Researcher: The nanobody covers a patch of loop, helix and strand on a NUDIX domain-containing protein from Clostridia, where acidic and hydrophobic side chains mingle.

The target is MVQVAFYDRAEDSVYKFAVIGAKKDGRWLLCRHGKRNTWECPGGHREAGERIEDTAKRELFEETGAETYVLHPVCAYSCMRNGGEASFGMLYFAQIESLGILPDYEIAEVKCFDELPKEREFWTYPDIQPYLIEKLDSFIEKGLAKE

The starting nanobody is QVQLQESGGGLVQAGGSLRLSCAASGSISGKNAMGWYRQAPGKEREFVAGISSSGRTNYADSVKGRFTISRDNAKNTVYLQMNSLKPEDTAVYYCAVNIFDMSGGRPRPGGIERYWGQGTQVTVSS

Predicted structure:
């Protein structure tokens, strides 16, 4: 069992990974890795020497081919298995303006979704990323209200 | 340096088809991908379709299902088969080649070396 908790922020050095909720033209942009049949938000682990924002930008490019976008920090979150240490990630929201040629790496497919399925079998991380989407929905709604 | 030469543009009636080709000459070393962008009058250049050297493809939503990108690695040539053409597909189509900086075994966004073709006009009449 994986438990997810949310925080306003953490120090950069704490973050092990970044995850990006990406939207283009009002639709969620998700990716499918290699041989998998499941979908996930773009994201991945921080490399040595990166700030967590650098990780987010690199993973967004690597996993969607995004060329221009506006990137917003949303919140920190932790993942903890029973009896284990928590791992920390940074959640971003990206408003994608343009996509480009997908790099030849790990992603088999990038796809836009009007609505995200609730079935566990859809998600690579069914115990984590649906809750991240709920946070993203709230963040987007509050941003629109501040106009 | 990489030089790109497009061909296959022209005038076609709505519902028709065209096939664009783009041959790359010069040295292409390392991981790369080829693709097509387009620019209609008064608009910014937009992505159409891409294909990597291993054959992985991606498409803009506006062309998915109608356009097919393919590639001949031996000839360093990329093709765009355009079916069910619409007047809104009217644009100058540009071939592009991205050569990726693979430092650390991952594609780096800041290390892309990109080359553009001169463009070929596609006009779709109603």
């Amino acid at each position: 069992m994986v438990q997810v908790a949310f925080y306003d922020r953490a120090e950069d050095s704490v973050y092990k990974f970044a995850v990006i909720g990406a939207k283009k033209d009002g639709r969620w942009l998700l990716c499918r890795h290699g041989k998998r049949n499941t979908w996930e938000c773009p994201g991945g682990h921080r490399e040595a020497g990166e700030r967590i924002e650098d990780t987010a930008k690199r993973e967004l490019f690597e996993e969607t081919g995004a060329e221009t976008y506006v990137l917003h920090p949303v919140c920190a979150y932790s993942c903890m298995r029973n009896g284990g240490e928590a791992s920390f990630g940074m959640l971003y929201f990206a408003q994608i303006e343009s996509l480009g040629i997908l790099p030849d790496y790990e992603i088999a497919e990038v796809k836009c979704f009007d609505e995200l399925p609730k079935e566990r079998e859809f998600w690579t991380y069914p115990d984590i990323q649906p809750y991240l989407i709920e946070k993203l929905d709230s963040f987007i709604e509050k941003g629109l209200a501040k106009e | 340096q990489v030089q790109l030469q497009e061909s296959g543009g022209g005038l076609v009636q709505a519902g028709g088809s065209l096939r664009l080709s783009c041959a790359a000459s010069g040295s292409i070393s390392g991981k790369n991908a080829m693709g097509w962008y387009r620019q209609a009058p008064g608009k910014e250049r937009e992505f159409v379709a891409g294909i990597s050297s291993s054959g992985r493809t991606n498409y803009a939503d506006s062309v998915k299902g109608r356009f097919t990108i393919s590639r001949d690695n031996a000839k360093n040539t990329v093709y765009l088969q355009m079916n069910s053409l619409k007047p809104e597909d009217t644009a100058v189509y540009y071939c592009a080649v991205n050569i990726f900086d693979m430092s650390g075994g991952r594609p780096r966004p800041g290390g892309i070396e990109r080359y553009w073709g001169q463009g070929t006009q596609v006009t779709v009449s109603s």

Modeller: Numbering runs sequentially along each chain, without an antibody scheme. Structures and outcomes alike come from computer prediction, not from measurement. Each substitution is made on the incumbent, the best design so far, and judged against it.

Researcher: What does G35N do in the binder's CDR1?

Modeller: It is predicted to be strongly deleterious. Gly35 just grazes target Ile101, and with asparagine no reliable pose emerges. There may be no room for a polar side chain here.

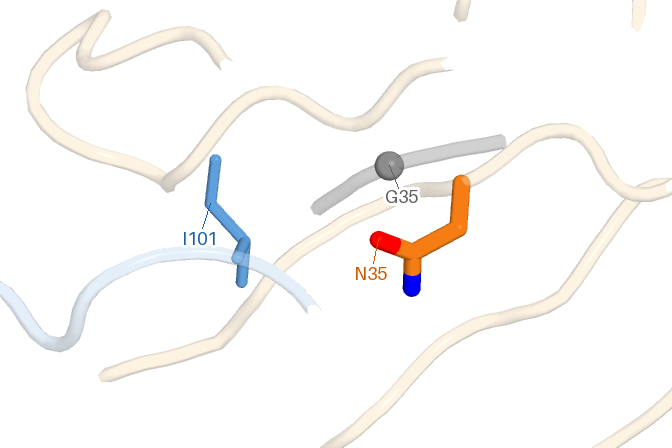
G35N beside target Ile101, with the old side chain gray, the new one orange and target residues blue. Here and below, any dashes link polar atoms that lie close in one sampled model; the description keeps to bonds found in a majority of the models.

Researcher: And G105S, in CDR3?

Modeller: The prediction is deleterious. Both residues only brush target Tyr105, but binder Pro107 stops packing against that tyrosine. Glycine's backbone freedom may help shape the loop.

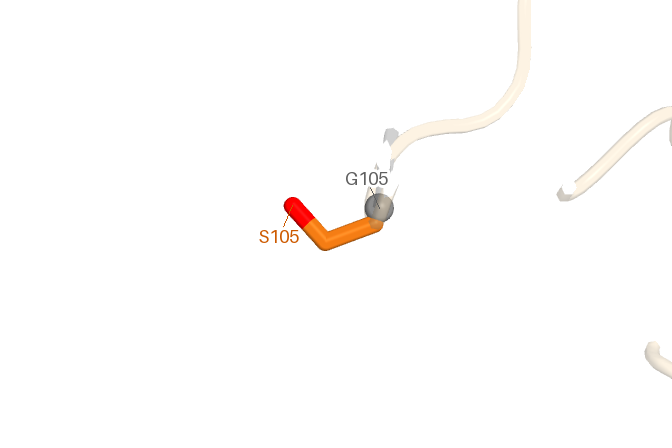
G105S, with no target residue close enough to be drawn.

Researcher: What about N98Q, at the base of CDR3?

Modeller: This is predicted to be beneficial and becomes the incumbent. Asn98 hardly reaches target Ile101, whereas glutamine packs against it, presumably thanks to its extra methylene.

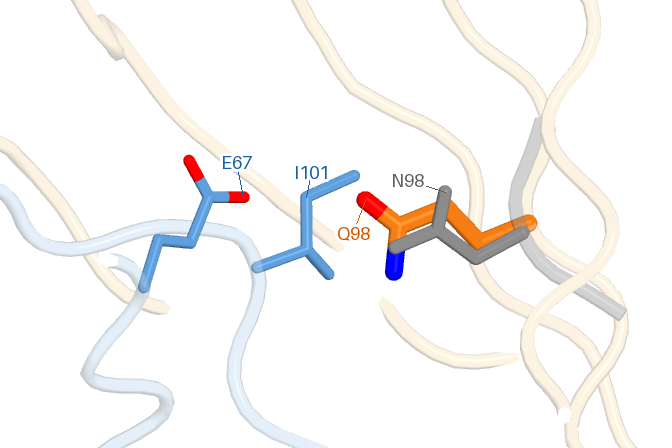
N98Q with target Glu67 and Ile101.

Researcher: How does S54T fare in CDR2?

Modeller: It comes out as beneficial and is carried forward. Both side chains hydrogen-bond to target Asp104, so the contacts don't explain the gain. Threonine's branching might steady the hydroxyl.

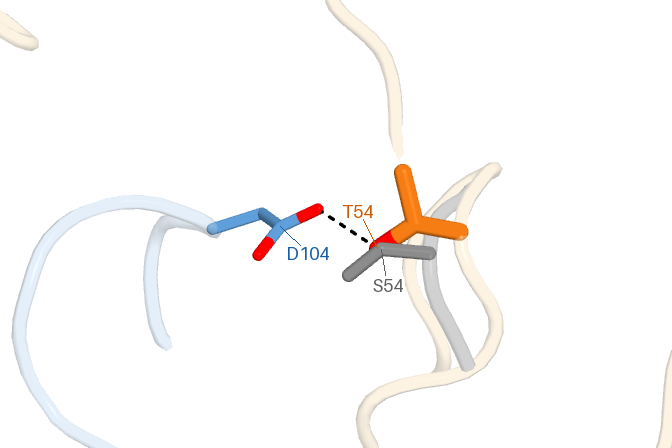
S54T with target Asp104.

Researcher: Next is A96L, where CDR3 begins.

Modeller: It is predicted to be beneficial, and joins N98Q and S54T in the incumbent. Ala96 has no consistent target contact. Leucine just reaches target Ile101, and binder Tyr37 gains packing against target Glu67. The larger side chain may fill spare room at the interface.

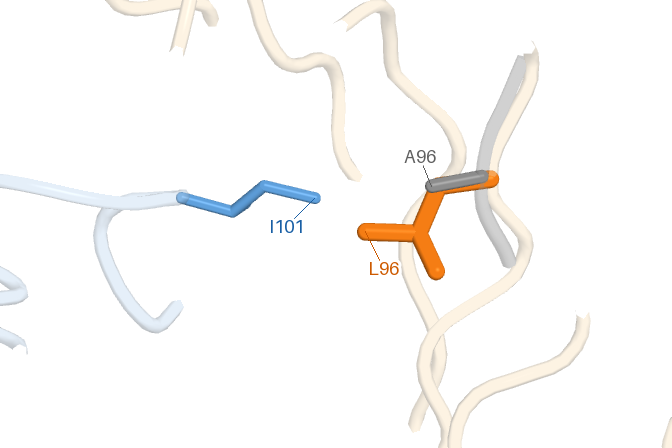
A96L with target Ile101.

Researcher: Back in CDR2, what does T54Y do?

Modeller: A strongly deleterious effect is predicted. Tyrosine rests against target Asp104 but loses threonine's hydrogen bond, and new contacts from binder Arg56 to target Leu102 and Pro103 don't compensate. Its hydroxyl probably sits too far out.

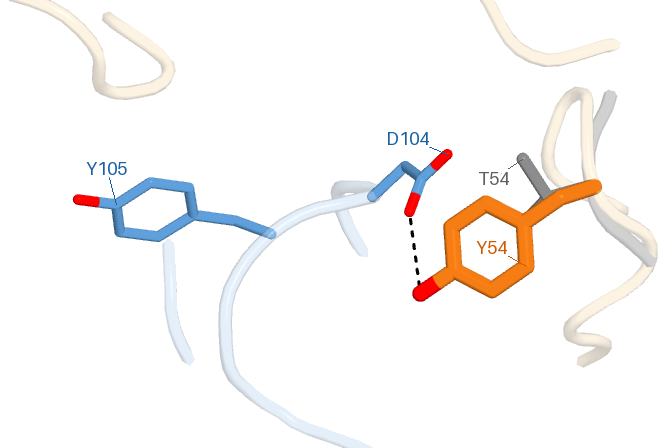
T54Y with target Asp104 and Tyr105.

Researcher: And P107L, in the middle of CDR3?

Modeller: That is predicted to be highly deleterious. Pro107 nestles against target Glu62, Pro103 and Tyr105. Leucine keeps Glu62, adding a backbone hydrogen bond, and reaches target Phe61, but leaves Pro103 and Tyr105. Binder Arg108 also loses its salt bridge to target Glu47, suggesting that proline positions its neighbors.

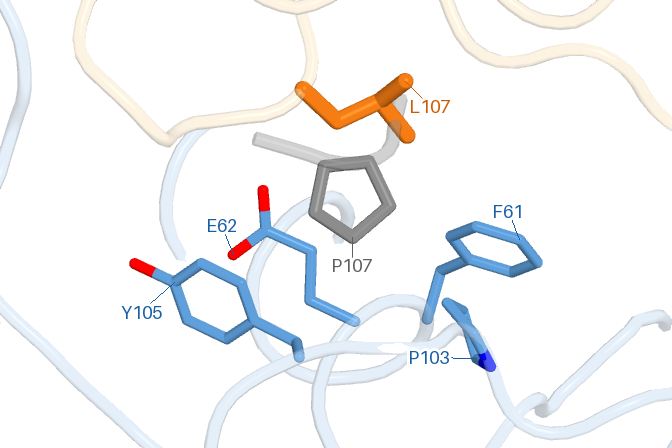
P107L with target Phe61, Glu62, Pro103 and Tyr105.

Researcher: What happens with N58D in CDR2?

Modeller: The prediction is strongly deleterious. Asn58 hydrogen-bonds to the backbone of target Gly100 and Leu102 and packs against Ile101 and Leu102. Aspartate keeps only faint contact. It has a similar shape but lacks the amide's hydrogen-bond donor, which that backbone probably needs.

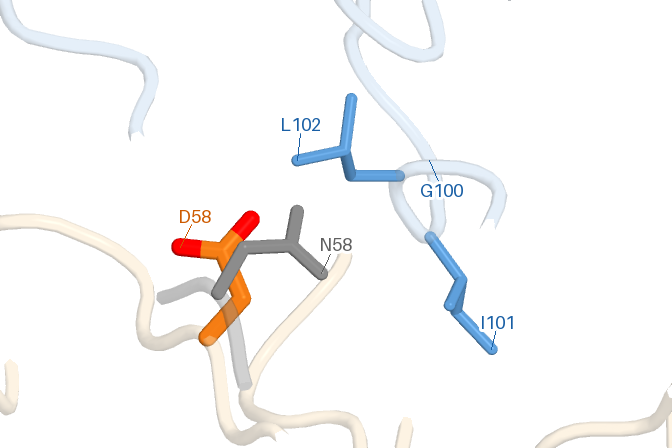
N58D with target Gly100, Ile101 and Leu102.

Researcher: How about S52D, in the same loop?

Modeller: It is predicted to be highly deleterious. Serine's hydrogen bond to target Asp104 gives way to two negative charges side by side, and binder Thr54 loses its bond to Asp104 too. Repulsion likely outweighs the salt bridge that binder Lys31 gains there.

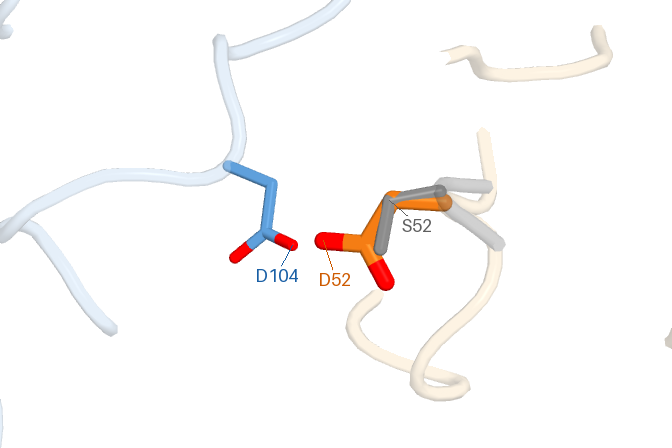
S52D with target Asp104.

Researcher: What does A33L do in CDR1?

Modeller: The predicted effect is large and deleterious. Ala33 packs against target Ile101, and leucine extends to Pro103 as well. However, binder Phe100 loses Pro103 and binder Lys31 loses target Asp104. The added bulk seems to displace existing contacts.

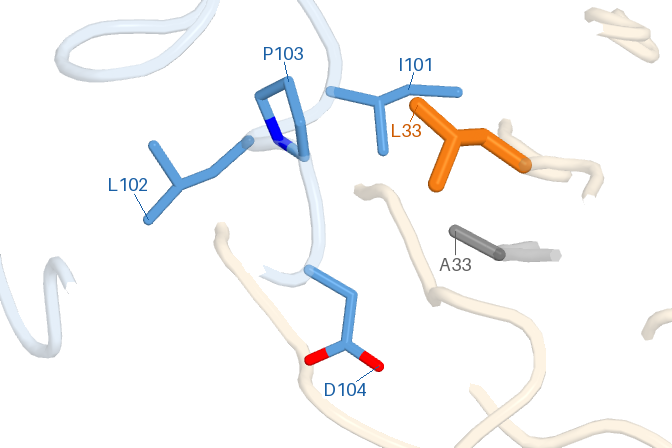
A33L with target Ile101, Leu102, Pro103 and Asp104.

Researcher: And R114N, near the end of CDR3?

Modeller: This round is predicted to be strongly deleterious. Arg114 forms a salt bridge with target Glu67, while the shorter, uncharged asparagine makes no lasting contact. Binder Lys31 and Thr54 also lose hydrogen bonds to target Asp104, so the bridge may help seat the whole nanobody.

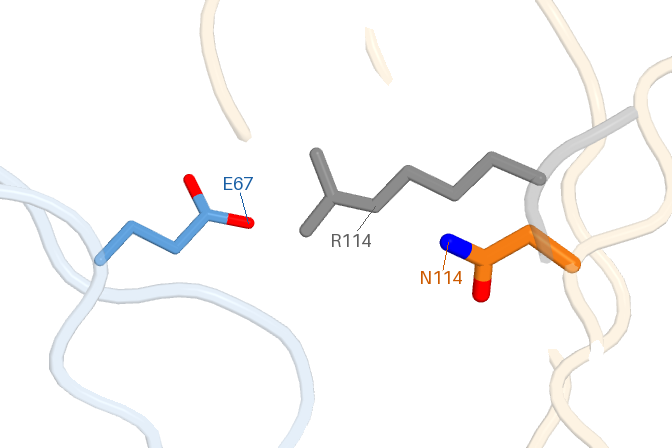
R114N with target Glu67.

Researcher: Returning to the base of CDR3, what about Q98W?

Modeller: It comes out as highly deleterious. Gln98 touches target Ile101 only lightly in this incumbent. Tryptophan packs against both Ile101 and target Phe61, while binder Arg108 stops packing against target Arg58. The contacts don't explain so large a drop, though the rigid ring may be too bulky.

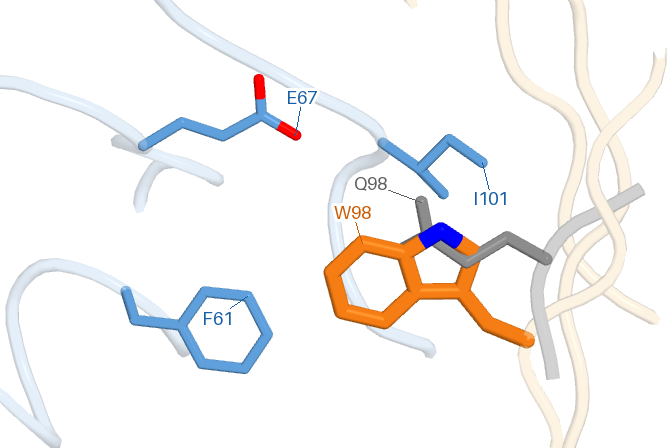
Q98W with target Phe61, Glu67 and Ile101.

Researcher: How does T54K do in CDR2?

Modeller: It is predicted to be deleterious. Despite its opposite charge, lysine scarcely meets target Asp104, and threonine's hydrogen bond disappears. Binder Arg56 trades its bond to the backbone of target Ile107 for bonds to Leu102 and Pro103. As with tyrosine, a long side chain seems ill matched to so close a partner.

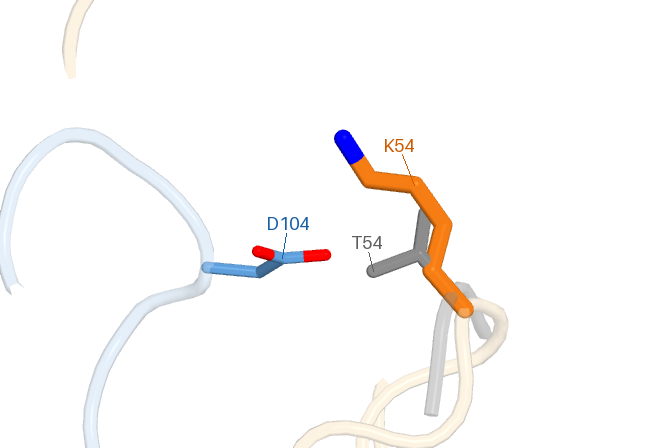
T54K with target Asp104.

Researcher: What about R106L in CDR3?

Modeller: The prediction is strongly deleterious. Arg106 forms salt bridges with target Glu47, Glu59 and Glu62 and packs against target Tyr105. Leucine gives these up and lies against target Arg58. Removing the like charge near Arg58 apparently cannot repay abandoning the acidic cluster.

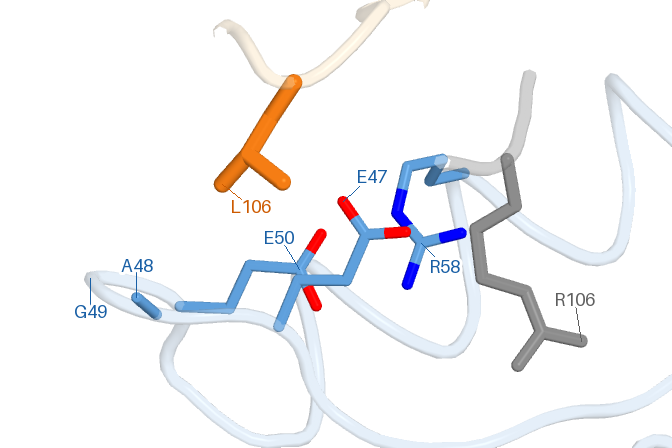
R106L with target Glu47, Ala48, Gly49, Glu50 and Arg58, the old binder laid onto the new pose.

Researcher: And next door, P107Y?

Modeller: That is predicted to be deleterious. Tyrosine keeps proline's packing partners, adds target Phe61 and Asp104, and hydrogen-bonds to Glu62 and Asp104. Yet binder Arg108 again loses its bridge to target Glu47, and binder Lys31 loses Asp104. Keeping Pro103 and Tyr105 may be why it fares less badly than leucine.

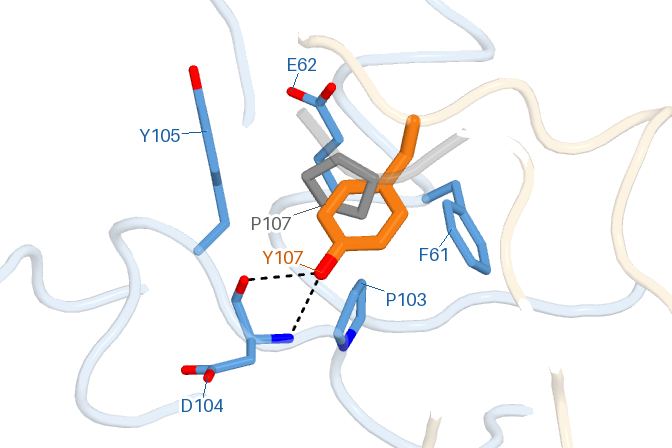
P107Y with target Phe61, Glu62, Pro103, Asp104 and Tyr105.

Researcher: What does P107G do at that position?

Modeller: A large deleterious effect is predicted. Glycine keeps none of proline's contacts, the pose moves, and binder Ser52 and Thr54 lose their hydrogen bonds to target Asp104. With leucine and tyrosine, this suggests that proline supplies both a close fit and a constrained backbone.

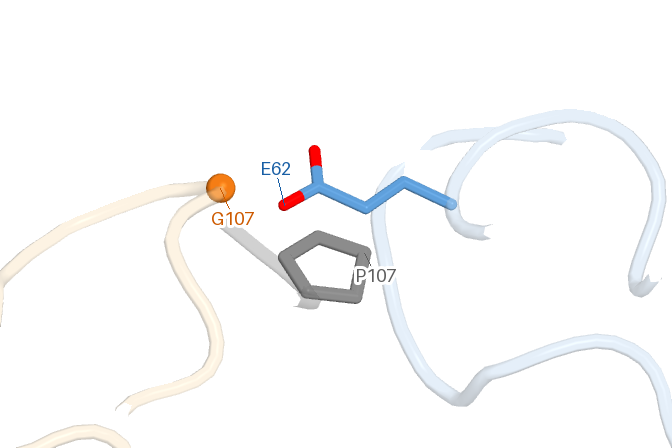
P107G with target Glu62, the old binder laid onto the new pose.

Researcher: Which design is best overall?

Modeller: The one carrying S54T/A96L/N98Q. It is predicted to be far better than the start, with a confidently modelled interface.

Its sequence is QVQLQESGGGLVQAGGSLRLSCAASGSISGKNAMGWYRQAPGKEREFVAGISSTGRTNYADSVKGRFTISRDNAKNTVYLQMNSLKPEDTAVYYCLVQIFDMSGGRPRPGGIERYWGQGTQVTVSS

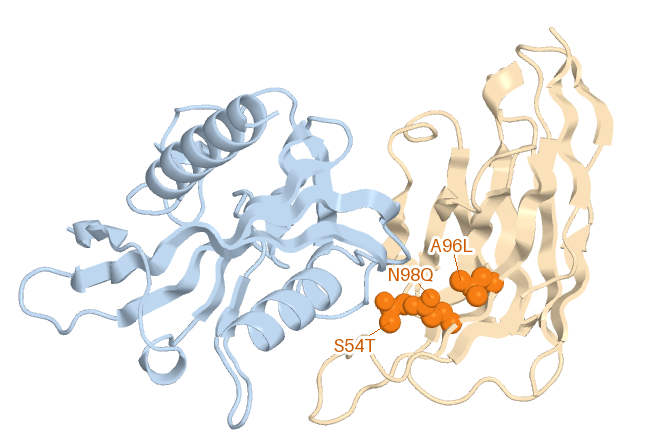
The final complex, target pale blue and binder pale orange, with side chains that differ from the start as orange spheres.

Researcher: So what does this target want from a binder?

Modeller: The predictions favor positive charge facing its glutamates: binder Arg106 at the Glu47, Glu59 and Glu62 cluster, and binder Arg114 at Glu67. Target Asp104 is best met by short hydroxyl side chains, binder Ser52 and Thr54, and the target backbone at Gly100 and Leu102 by the amide of binder Asn58.

Around target Ile101, they favor moderate growth to binder Leu96 and Gln98, with binder Ala33 and Gly35 left small. In CDR3 they favor keeping Gly105 and Pro107. Binder Phe47 also covers target Leu99 to Ile101, and binder Phe100, Pro109 and Ile112 cover target Phe61, though no round tests these.

They disfavor acids at binder positions 52 and 58, long side chains at 54, extra bulk at 33 and 35, tryptophan at 98, and removing the arginine at 106 or 114. Here a substitution that adds contacts can still be predicted to be deleterious, often while its neighbors lose theirs.